# Editing a minibinder against a DUF5318 protein

The target is a DUF5318 domain-containing protein from Actinomycetota. Its site combines an exposed, largely hydrophobic sheet with neighbouring helices and loops rich in acidic residues. Our 69-residue binder engages it mainly through helices 1 and 4.

Target: MAFHPAIAAKDAAAGVGAVDYRLQRRRTLADLKAGKVAPSEVCDAHPELLRVARNCASPSATACPVCAVVGHLSVVHYVFGTRLPASGKLALSEEELDRYLRLTGEFSAYQVEVCSECGWNHLIRRIPLRP

Starting binder: MRERLIIRFARIFLSRRAYDFFLEFIRRGGSPSPRELLRQFRRRYPNLPVQRRKLRIQVEIYRDLRRNQ

Folding the sequences together gives this model.
């Protein structure tokens, strides 16, 4: 599943779609395959993101697009909004994400995929979380 | 929405070079224009098209958040 079920339900209920970056992801991978982009430019996950991917994230059923191995890719969610602590919050579990979906206020979840093995990373969707 | 929150995400999402451009853009109140910012980035780093696309995404997110406030 590409999305947390509660996020998918929220997106459908809102009627205003998430911003989808998967076309840009496909373009980046095509450029990499064609040799137009260096691997080091796309496999550059920030160390904090790698730590989160290794310690907290659920593995994606999708293979890492660079390694071609299922189990190397993880999905994490960063949540921002007016009712969060000073700097926003990484949602580390489905339970944490569900709590933000129930809060009043305007939040957005940023769905990021990251490979803990090679450092591939890409923003997949921006999801408005509206009451 | 406070700019500090979007800057924290930008730190994770952007490479250092793109992040520095984004920070300056924010510090100057969204200046130069997004188009000019991306042109300056391409001139400085012509071999980093993926980082430029990430910078564009981040700038668009910033502008969307300001418009909806």
């Amino acid at each position: 599943m590409a999305f947390h079920p509660a996020i998918a339900a929220k997106d459908a209920a809102a009627g205003v779609g998430a911003v989808d970056y998967r076309l840009q992801r496909r373009r980046t991978l095509a450029d990499l395959k064609a040799g137009k982009v260096a691997p080091s430019e796309v496999c550059d996950a920030h160390p904090e993101l790698l730590r989160v991917a290794r310690n907290c994230a659920s593995p994606s059923a999708t293979a890492c697009p660079v390694c071609a191995v299922v189990g190397h890719l993880s999905v994490v969610h960063y949540v921002f909004g007016t009712r969060l602590p000073a700097s926003g919050k990484l949602a580390l579990s489905e339970e944490e994400l569900d709590r933000y979906l129930r809060l009043t206020g305007e939040f957005s979840a940023y769905q990021v995929e990251v490979c803990s093995e090679c450092g591939w990373n890409h923003l997949i969707r921006r999801i408005p979380l509206r009451p | 929405m406070r700019e500090r929150l979007i800057i924290r995400f930008a730190r994770i999402f952007l490479s250092r070079r793109a992040y520095d451009f984004f920070l300056e853009f924010i510090r100057r109140g969204g200046s130069p224009s997004p188009r000019e910012l991306l042109r300056q980035f391409r001139r400085r780093y012509p071999n980093l098209p993926v980082q430029r696309r990430k910078l564009r995404i981040q700038v668009e997110i910033y502008r969307d958040l300001r418009r909806n406030q």

All structures here are computed, and the effect of each edit is inferred from those predictions rather than measured.

## 1. Positions 12 and 13

With isoleucine 12 changed to lysine and phenylalanine 13 to alanine, the binder is predicted to bind far less strongly. In helix 1, Ile12 sits against target His46, Glu48, Leu49 and Tyr78, and Phe13 against Leu123. The mutant has no reliable placement, plausibly because it gives up two adjacent hydrophobic anchors.

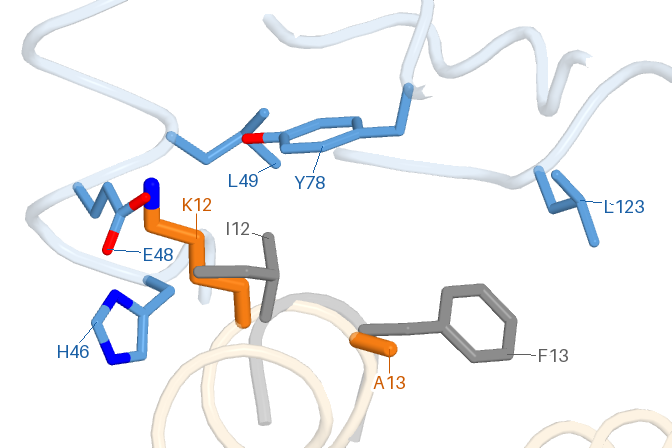
Lys12 and Ala13 overlaid on the earlier pose near target His46, Tyr78 and Leu123, with old side chains gray, new ones orange and target residues blue. Here and below, any dashes link polar atoms that lie close in one sampled model; the discussion ignores those that don't recur across predictions.

## 2. Positions 6 and 51

Next to the running best, the mutant with isoleucine 6 to alanine and glutamine 51 to serine is predicted to bind better. Position 6 makes no stable contact either way. In helix 4, Gln51 hydrogen-bonds to target Glu41 and Asp44, which serine only grazes. The binder shifts, however, bringing its Arg8 against target Phe80, Ala86 and the Leu84 backbone, which may explain the gain. Both edits are kept.

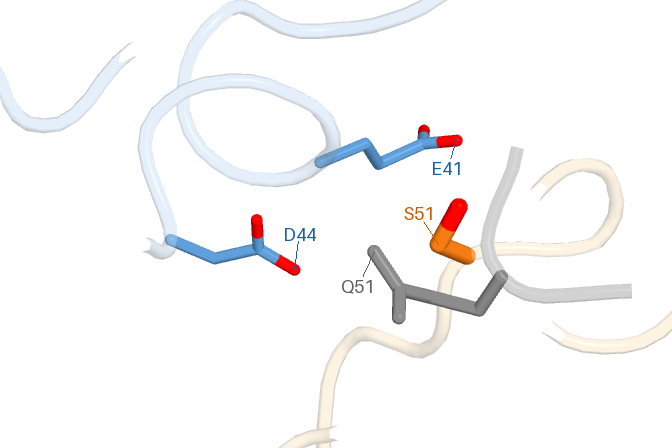
Glutamine 51 to serine, beside target Glu41 and Asp44.

## 3. Positions 8 and 60

Changing arginine 8 to glutamine and glutamate 60 to lysine leaves predicted binding about the same. Gln8 still lies against target Phe80 and Ala86 but loses the hydrogen bond to Leu84, so that bond seems dispensable. Position 60 goes from brushing target Gln24 to no lasting contact. Neither edit is kept.

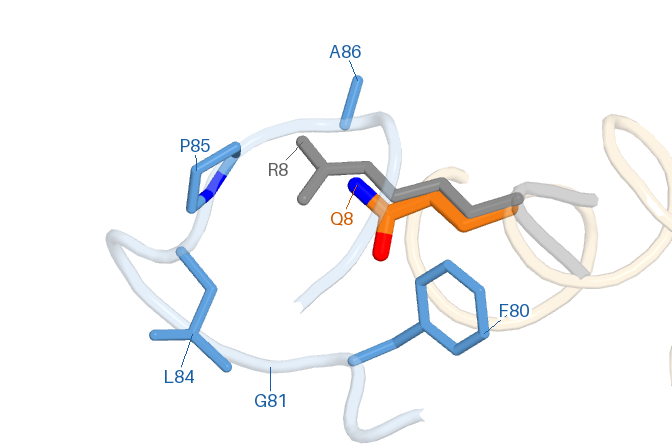
Arginine 8 to glutamine, near target Phe80, Leu84 and Ala86.

## 4. Positions 2 and 64

With arginine 2 to threonine and aspartate 64 to tryptophan, the modelled grip is far weaker. Two salt bridges disappear: binder Arg2 to target Glu106, and binder Asp64 to target Arg126. Tryptophan rests on Arg126 but cannot balance its charge. Either loss could matter, and both edits are dropped.

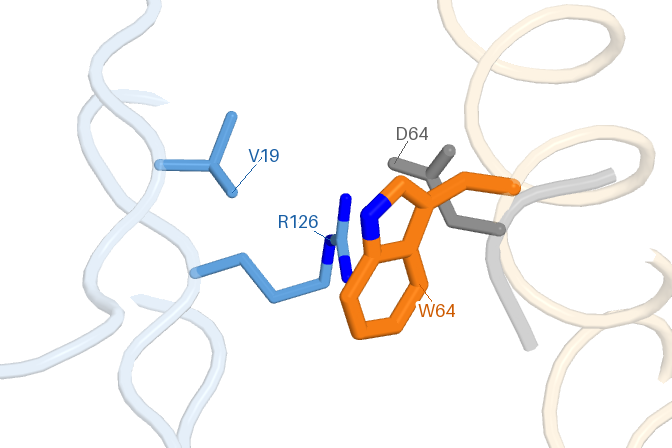
Aspartate 64 to tryptophan, near target Val19 and Arg126.

## 5. Positions 8 and 61

The mutant with arginine 8 to valine and isoleucine 61 to glutamine is expected to bind far less avidly, and cannot be docked with confidence. Valine lacks arginine's reach toward the target's Leu84 loop, while glutamine puts a polar group where Ile61 meets target Tyr110 and Arg126. The running best stands.

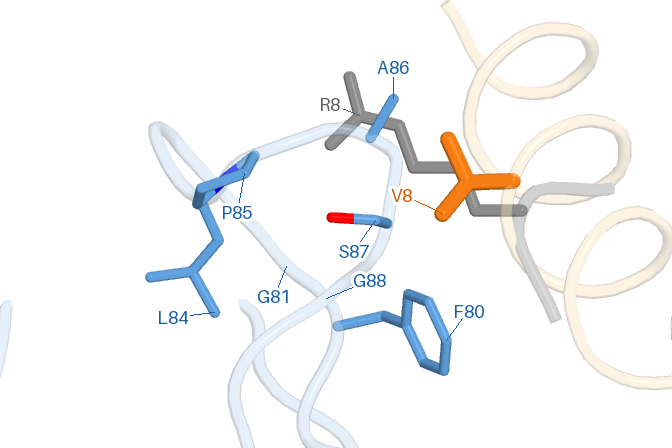
Arginine 8 to valine, overlaid on the earlier pose near target Phe80, Leu84 and Ala86.

## 6. Positions 13 and 51

Phenylalanine 13 to leucine, with serine 51 to alanine, is predicted to make a looser binder. Leu13 contacts target Val112 instead of Leu123, and Ala51 only skims target Glu41. The binder shifts and its Arg8 leaves target Phe80, Leu84 and Ala86 for Glu48, perhaps undoing the earlier gain. Neither edit stays.

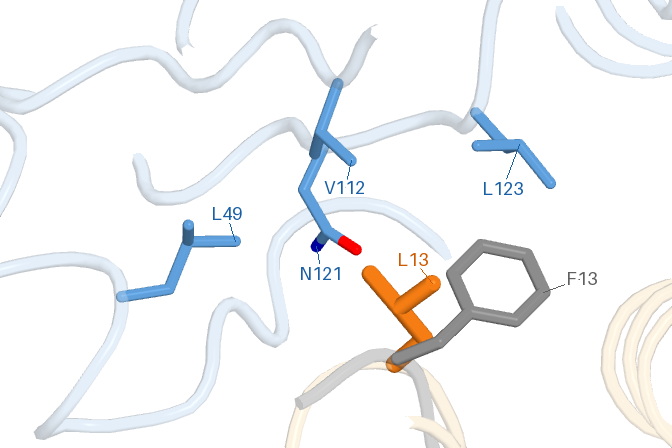
Phenylalanine 13 to leucine, near target Val112 and Leu123.

## 7. Positions 9 and 53

Bearing phenylalanine 9 to methionine and arginine 53 to leucine, the binder is predicted to bind much less strongly, with no dependable pose. Phe9 nestles among target Phe80, Tyr110, Val112 and Leu123, while Arg53 forms a salt bridge with target Asp31. The discarded mutant removes both an aromatic anchor and a charge pair, so blame cannot be divided.

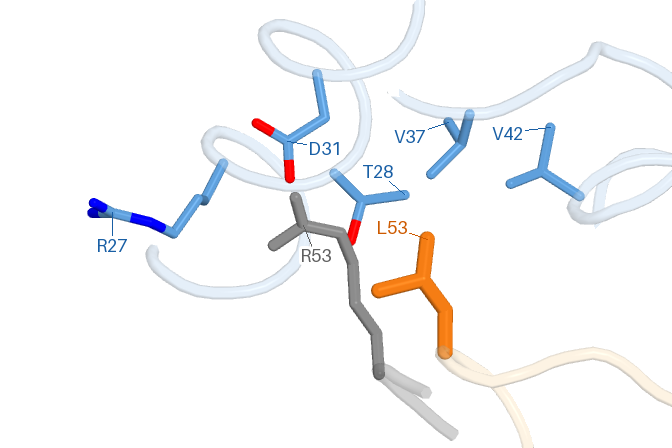
Arginine 53 to leucine, near target Arg27, Thr28 and Asp31.

## 8. Positions 8 and 60

Against the running best, arginine 8 to methionine with glutamate 60 to valine gives far worse predicted binding and an uncertain placement. Methionine is long, but lacks the polar tip that arginine offers the target's Leu84 loop. Glu60 hardly meets the target, though valine could weaken its helix. Both edits are set aside.

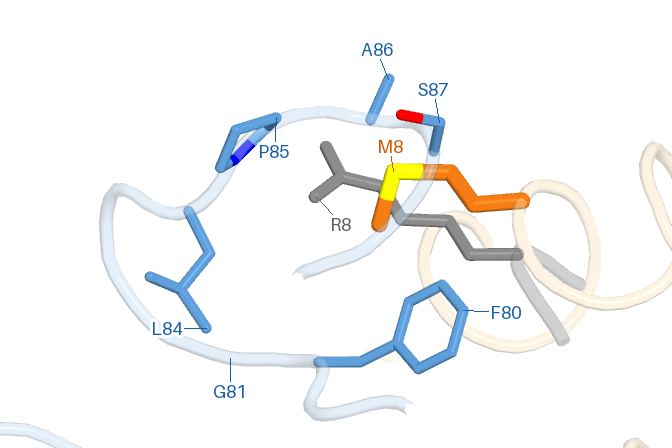
Arginine 8 to methionine, near target Phe80, Leu84 and Ala86.

## 9. Positions 5 and 12

The mutant with leucine 5 to serine and isoleucine 12 to leucine shows improved predicted binding. Where Leu5 meets target Gly81, serine lies against Phe80 and hydrogen-bonds to Tyr110. Position 12 extends its contacts from target Tyr78 to include His46 and Glu48, suggesting that leucine's shape suits this recess. Both edits carry forward.

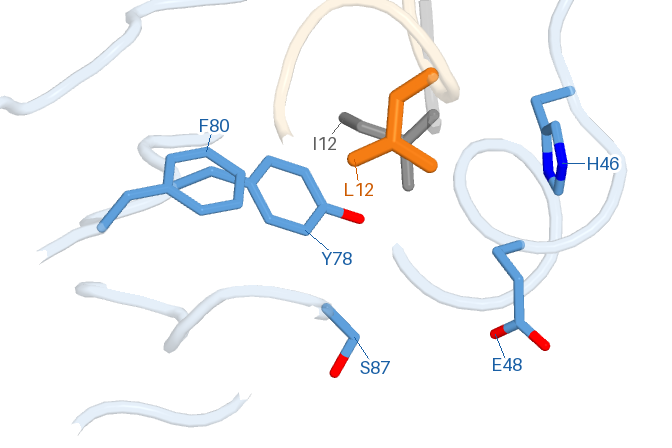
Isoleucine 12 to leucine, near target His46, Glu48 and Tyr78.

## 10. Positions 6 and 8

With alanine 6 to valine and arginine 8 to proline, the computed grip is far looser and no convincing complex emerges. The Ala6 backbone hydrogen-bonds to target Tyr110, and Arg8 lies on target Phe80 and Ala86. Proline probably disrupts helix 1, and valine is also a poor helix former. Neither is retained.

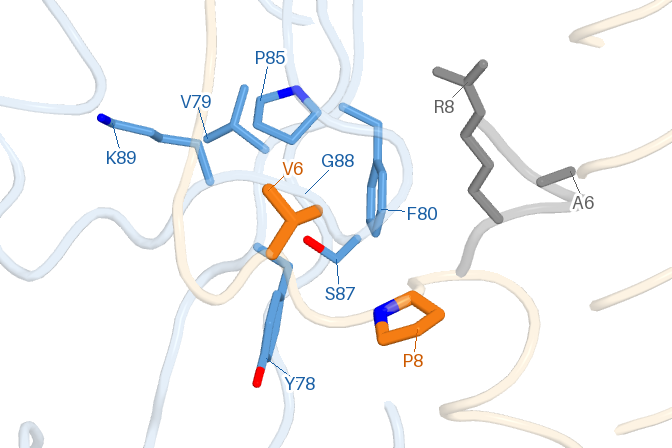
Val6 and Pro8 overlaid on the earlier pose near target Tyr78, Phe80 and Ser87.

## 11. Positions 4 and 13

The mutant with arginine 4 to glutamate and phenylalanine 13 to methionine is predicted to bind more avidly. Glu4 reaches target Ala86, where arginine had no stable partner. Flexible Met13 keeps target His122 and Leu123 and adds Val112, apparently filling the patch more fully. Binder Met1 also settles on target Phe80 and Tyr110, while binder Arg2 trades target Glu106 for the Leu84 backbone. This becomes the running best.

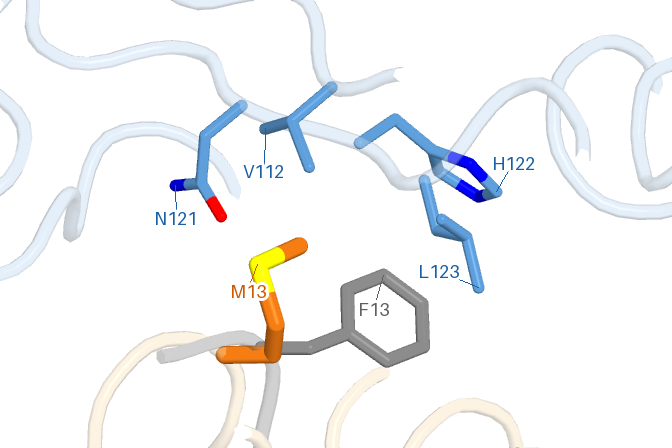
Phenylalanine 13 to methionine, near target Val112, His122 and Leu123.

## 12. Positions 50 and 61

Valine 50 to histidine, with isoleucine 61 to phenylalanine, is expected to loosen binding. His50 gains a hydrogen bond to target Thr28 but loses Val37, and Phe61 adds target Tyr21 and Leu123. Meanwhile binder Phe9 loses target Leu123 and binder Met13 loses target His122, so the added bulk may displace helix 1. The edits are dropped.

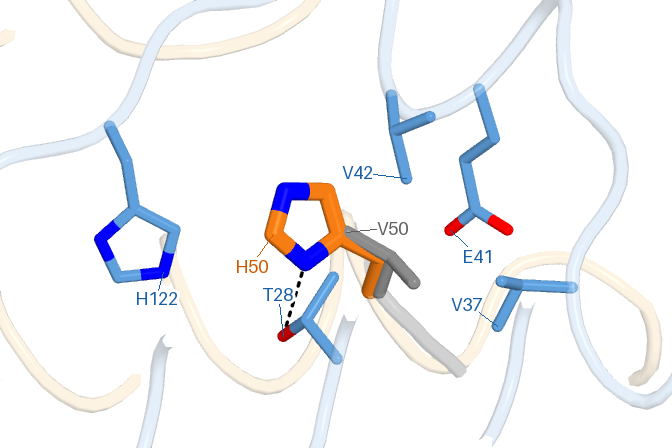
Valine 50 to histidine, near target Thr28, Val37, Glu41 and Val42.

## 13. Positions 5 and 61

Carrying serine 5 to glutamate and isoleucine 61 to tryptophan, the binder is predicted to bind far less strongly. Position 5 switches its hydrogen bond from the target's Ala86 backbone to Gly81, and Trp61 hydrogen-bonds to target Tyr110 where isoleucine packed. Binder Met1 loses target Phe80 and binder Arg2 loses target Ala86. Crowding is plausible, though the contacts hardly explain so large a drop. Neither edit stays.

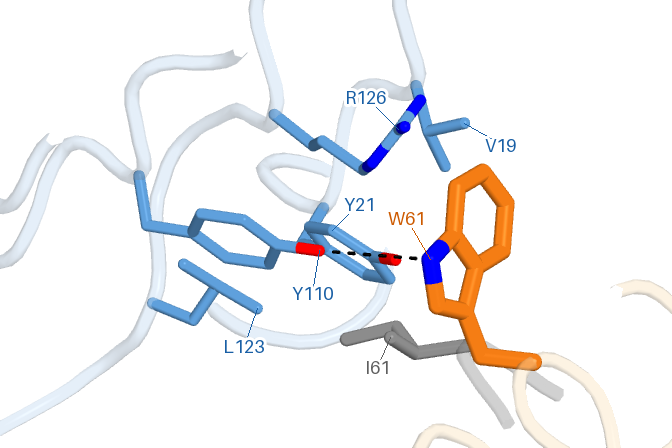
Isoleucine 61 to tryptophan, near target Tyr21, Tyr110 and Arg126.

## 14. Positions 8 and 12

Compared with the running best, arginine 8 to glutamine with leucine 12 to isoleucine is predicted to bind worse. Gln8 keeps target Ala86 and Ser87. Ile12 abandons target His46, Glu48 and Leu49 for Phe80 and Val112, and the shifted binder loses its Met1 contacts. Since glutamine was tolerated earlier, isoleucine is the likelier cause. The running best is unchanged.

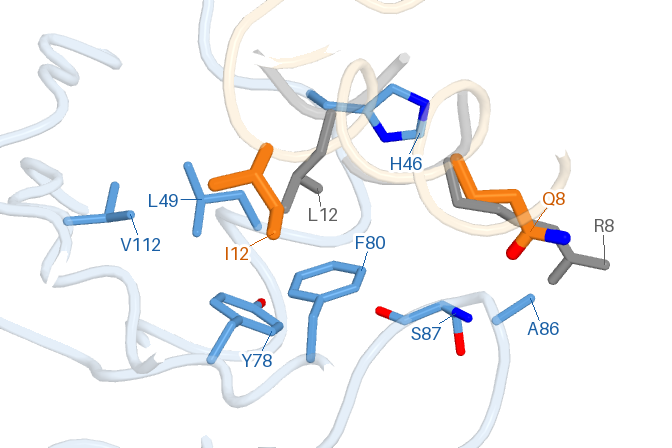
Leucine 12 to isoleucine and arginine 8 to glutamine, near target His46, Tyr78, Phe80 and Ser87.

## 15. Positions 11 and 15

The mutant with arginine 11 to glutamate and serine 15 to arginine shows reduced predicted binding. Both positions only brush the target around Asp44 and His46, before and after, and Arg15 forms no salt bridge. The pose shifts, pulling binder Met1 off target Phe80 and Tyr110, which may be the cost. Both edits are discarded.

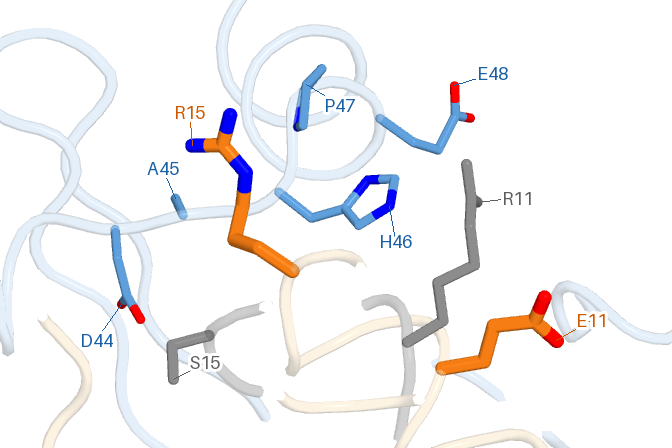
Serine 15 to arginine and arginine 11 to glutamate, near target Asp44, His46 and Glu48.

## 16. Positions 11 and 50

With arginine 11 to glutamate and valine 50 to aspartate, the modelled grip is about as tight as before. Glu11 remains peripheral, hinting that Arg15 caused the previous drop. Asp50 keeps the backbone hydrogen bond to target Glu41 and adds one to Thr28, perhaps offsetting its like charge beside Glu41. Neither edit is adopted.

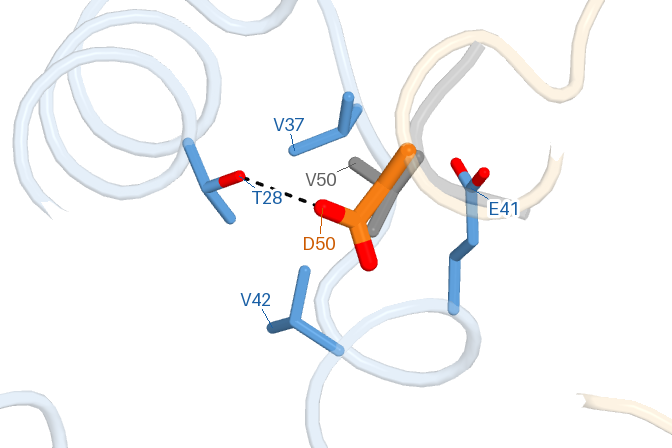
Valine 50 to aspartate, near target Thr28, Val37, Glu41 and Val42.

## What this target wants

The best design overall is mutant 11, predicted to bind far better than the start, with a confidently modelled interface. It carries Glu4, Ser5, Ala6, Leu12, Met13 and Ser51.

Final binder: MREESAIRFARLMLSRRAYDFFLEFIRRGGSPSPRELLRQFRRRYPNLPVSRRKLRIQVEIYRDLRRNQ

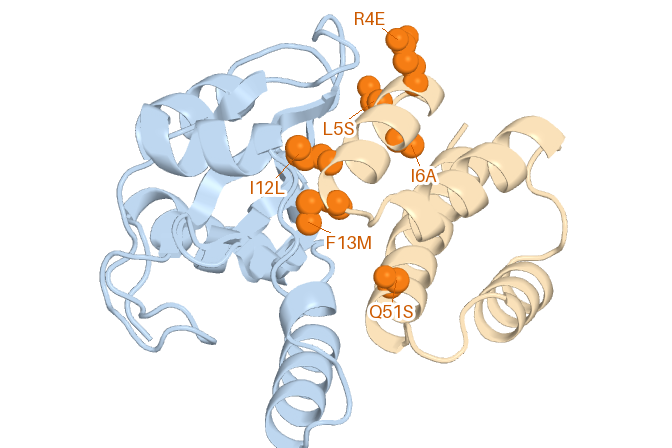
The final complex, with the target pale blue, the binder pale orange and side chains changed from the start as orange spheres.

Because edits came in pairs, individual preferences remain inferences. On helix 1, the predictions favor a hydrophobic face: Phe9 against target Phe80 and Tyr110, Leu12 beside target His46 and Tyr78, and Met13 across target Val112, His122 and Leu123. They also favor a small residue at binder position 5 and a long, polar-tipped one at 8, near the target's Ala86 loop.

On helix 4, they favor small Ser51, medium-sized hydrophobic Ile61, and the salt bridges from binder Arg53 and Asp64 to target Asp31 and Arg126. Binder positions 11 and 50 appear to tolerate an acid.

The predictions argue against proline within helix 1, nonpolar residues at 8, lysine at 12 paired with alanine at 13, and bulky aromatics at 61 or 64.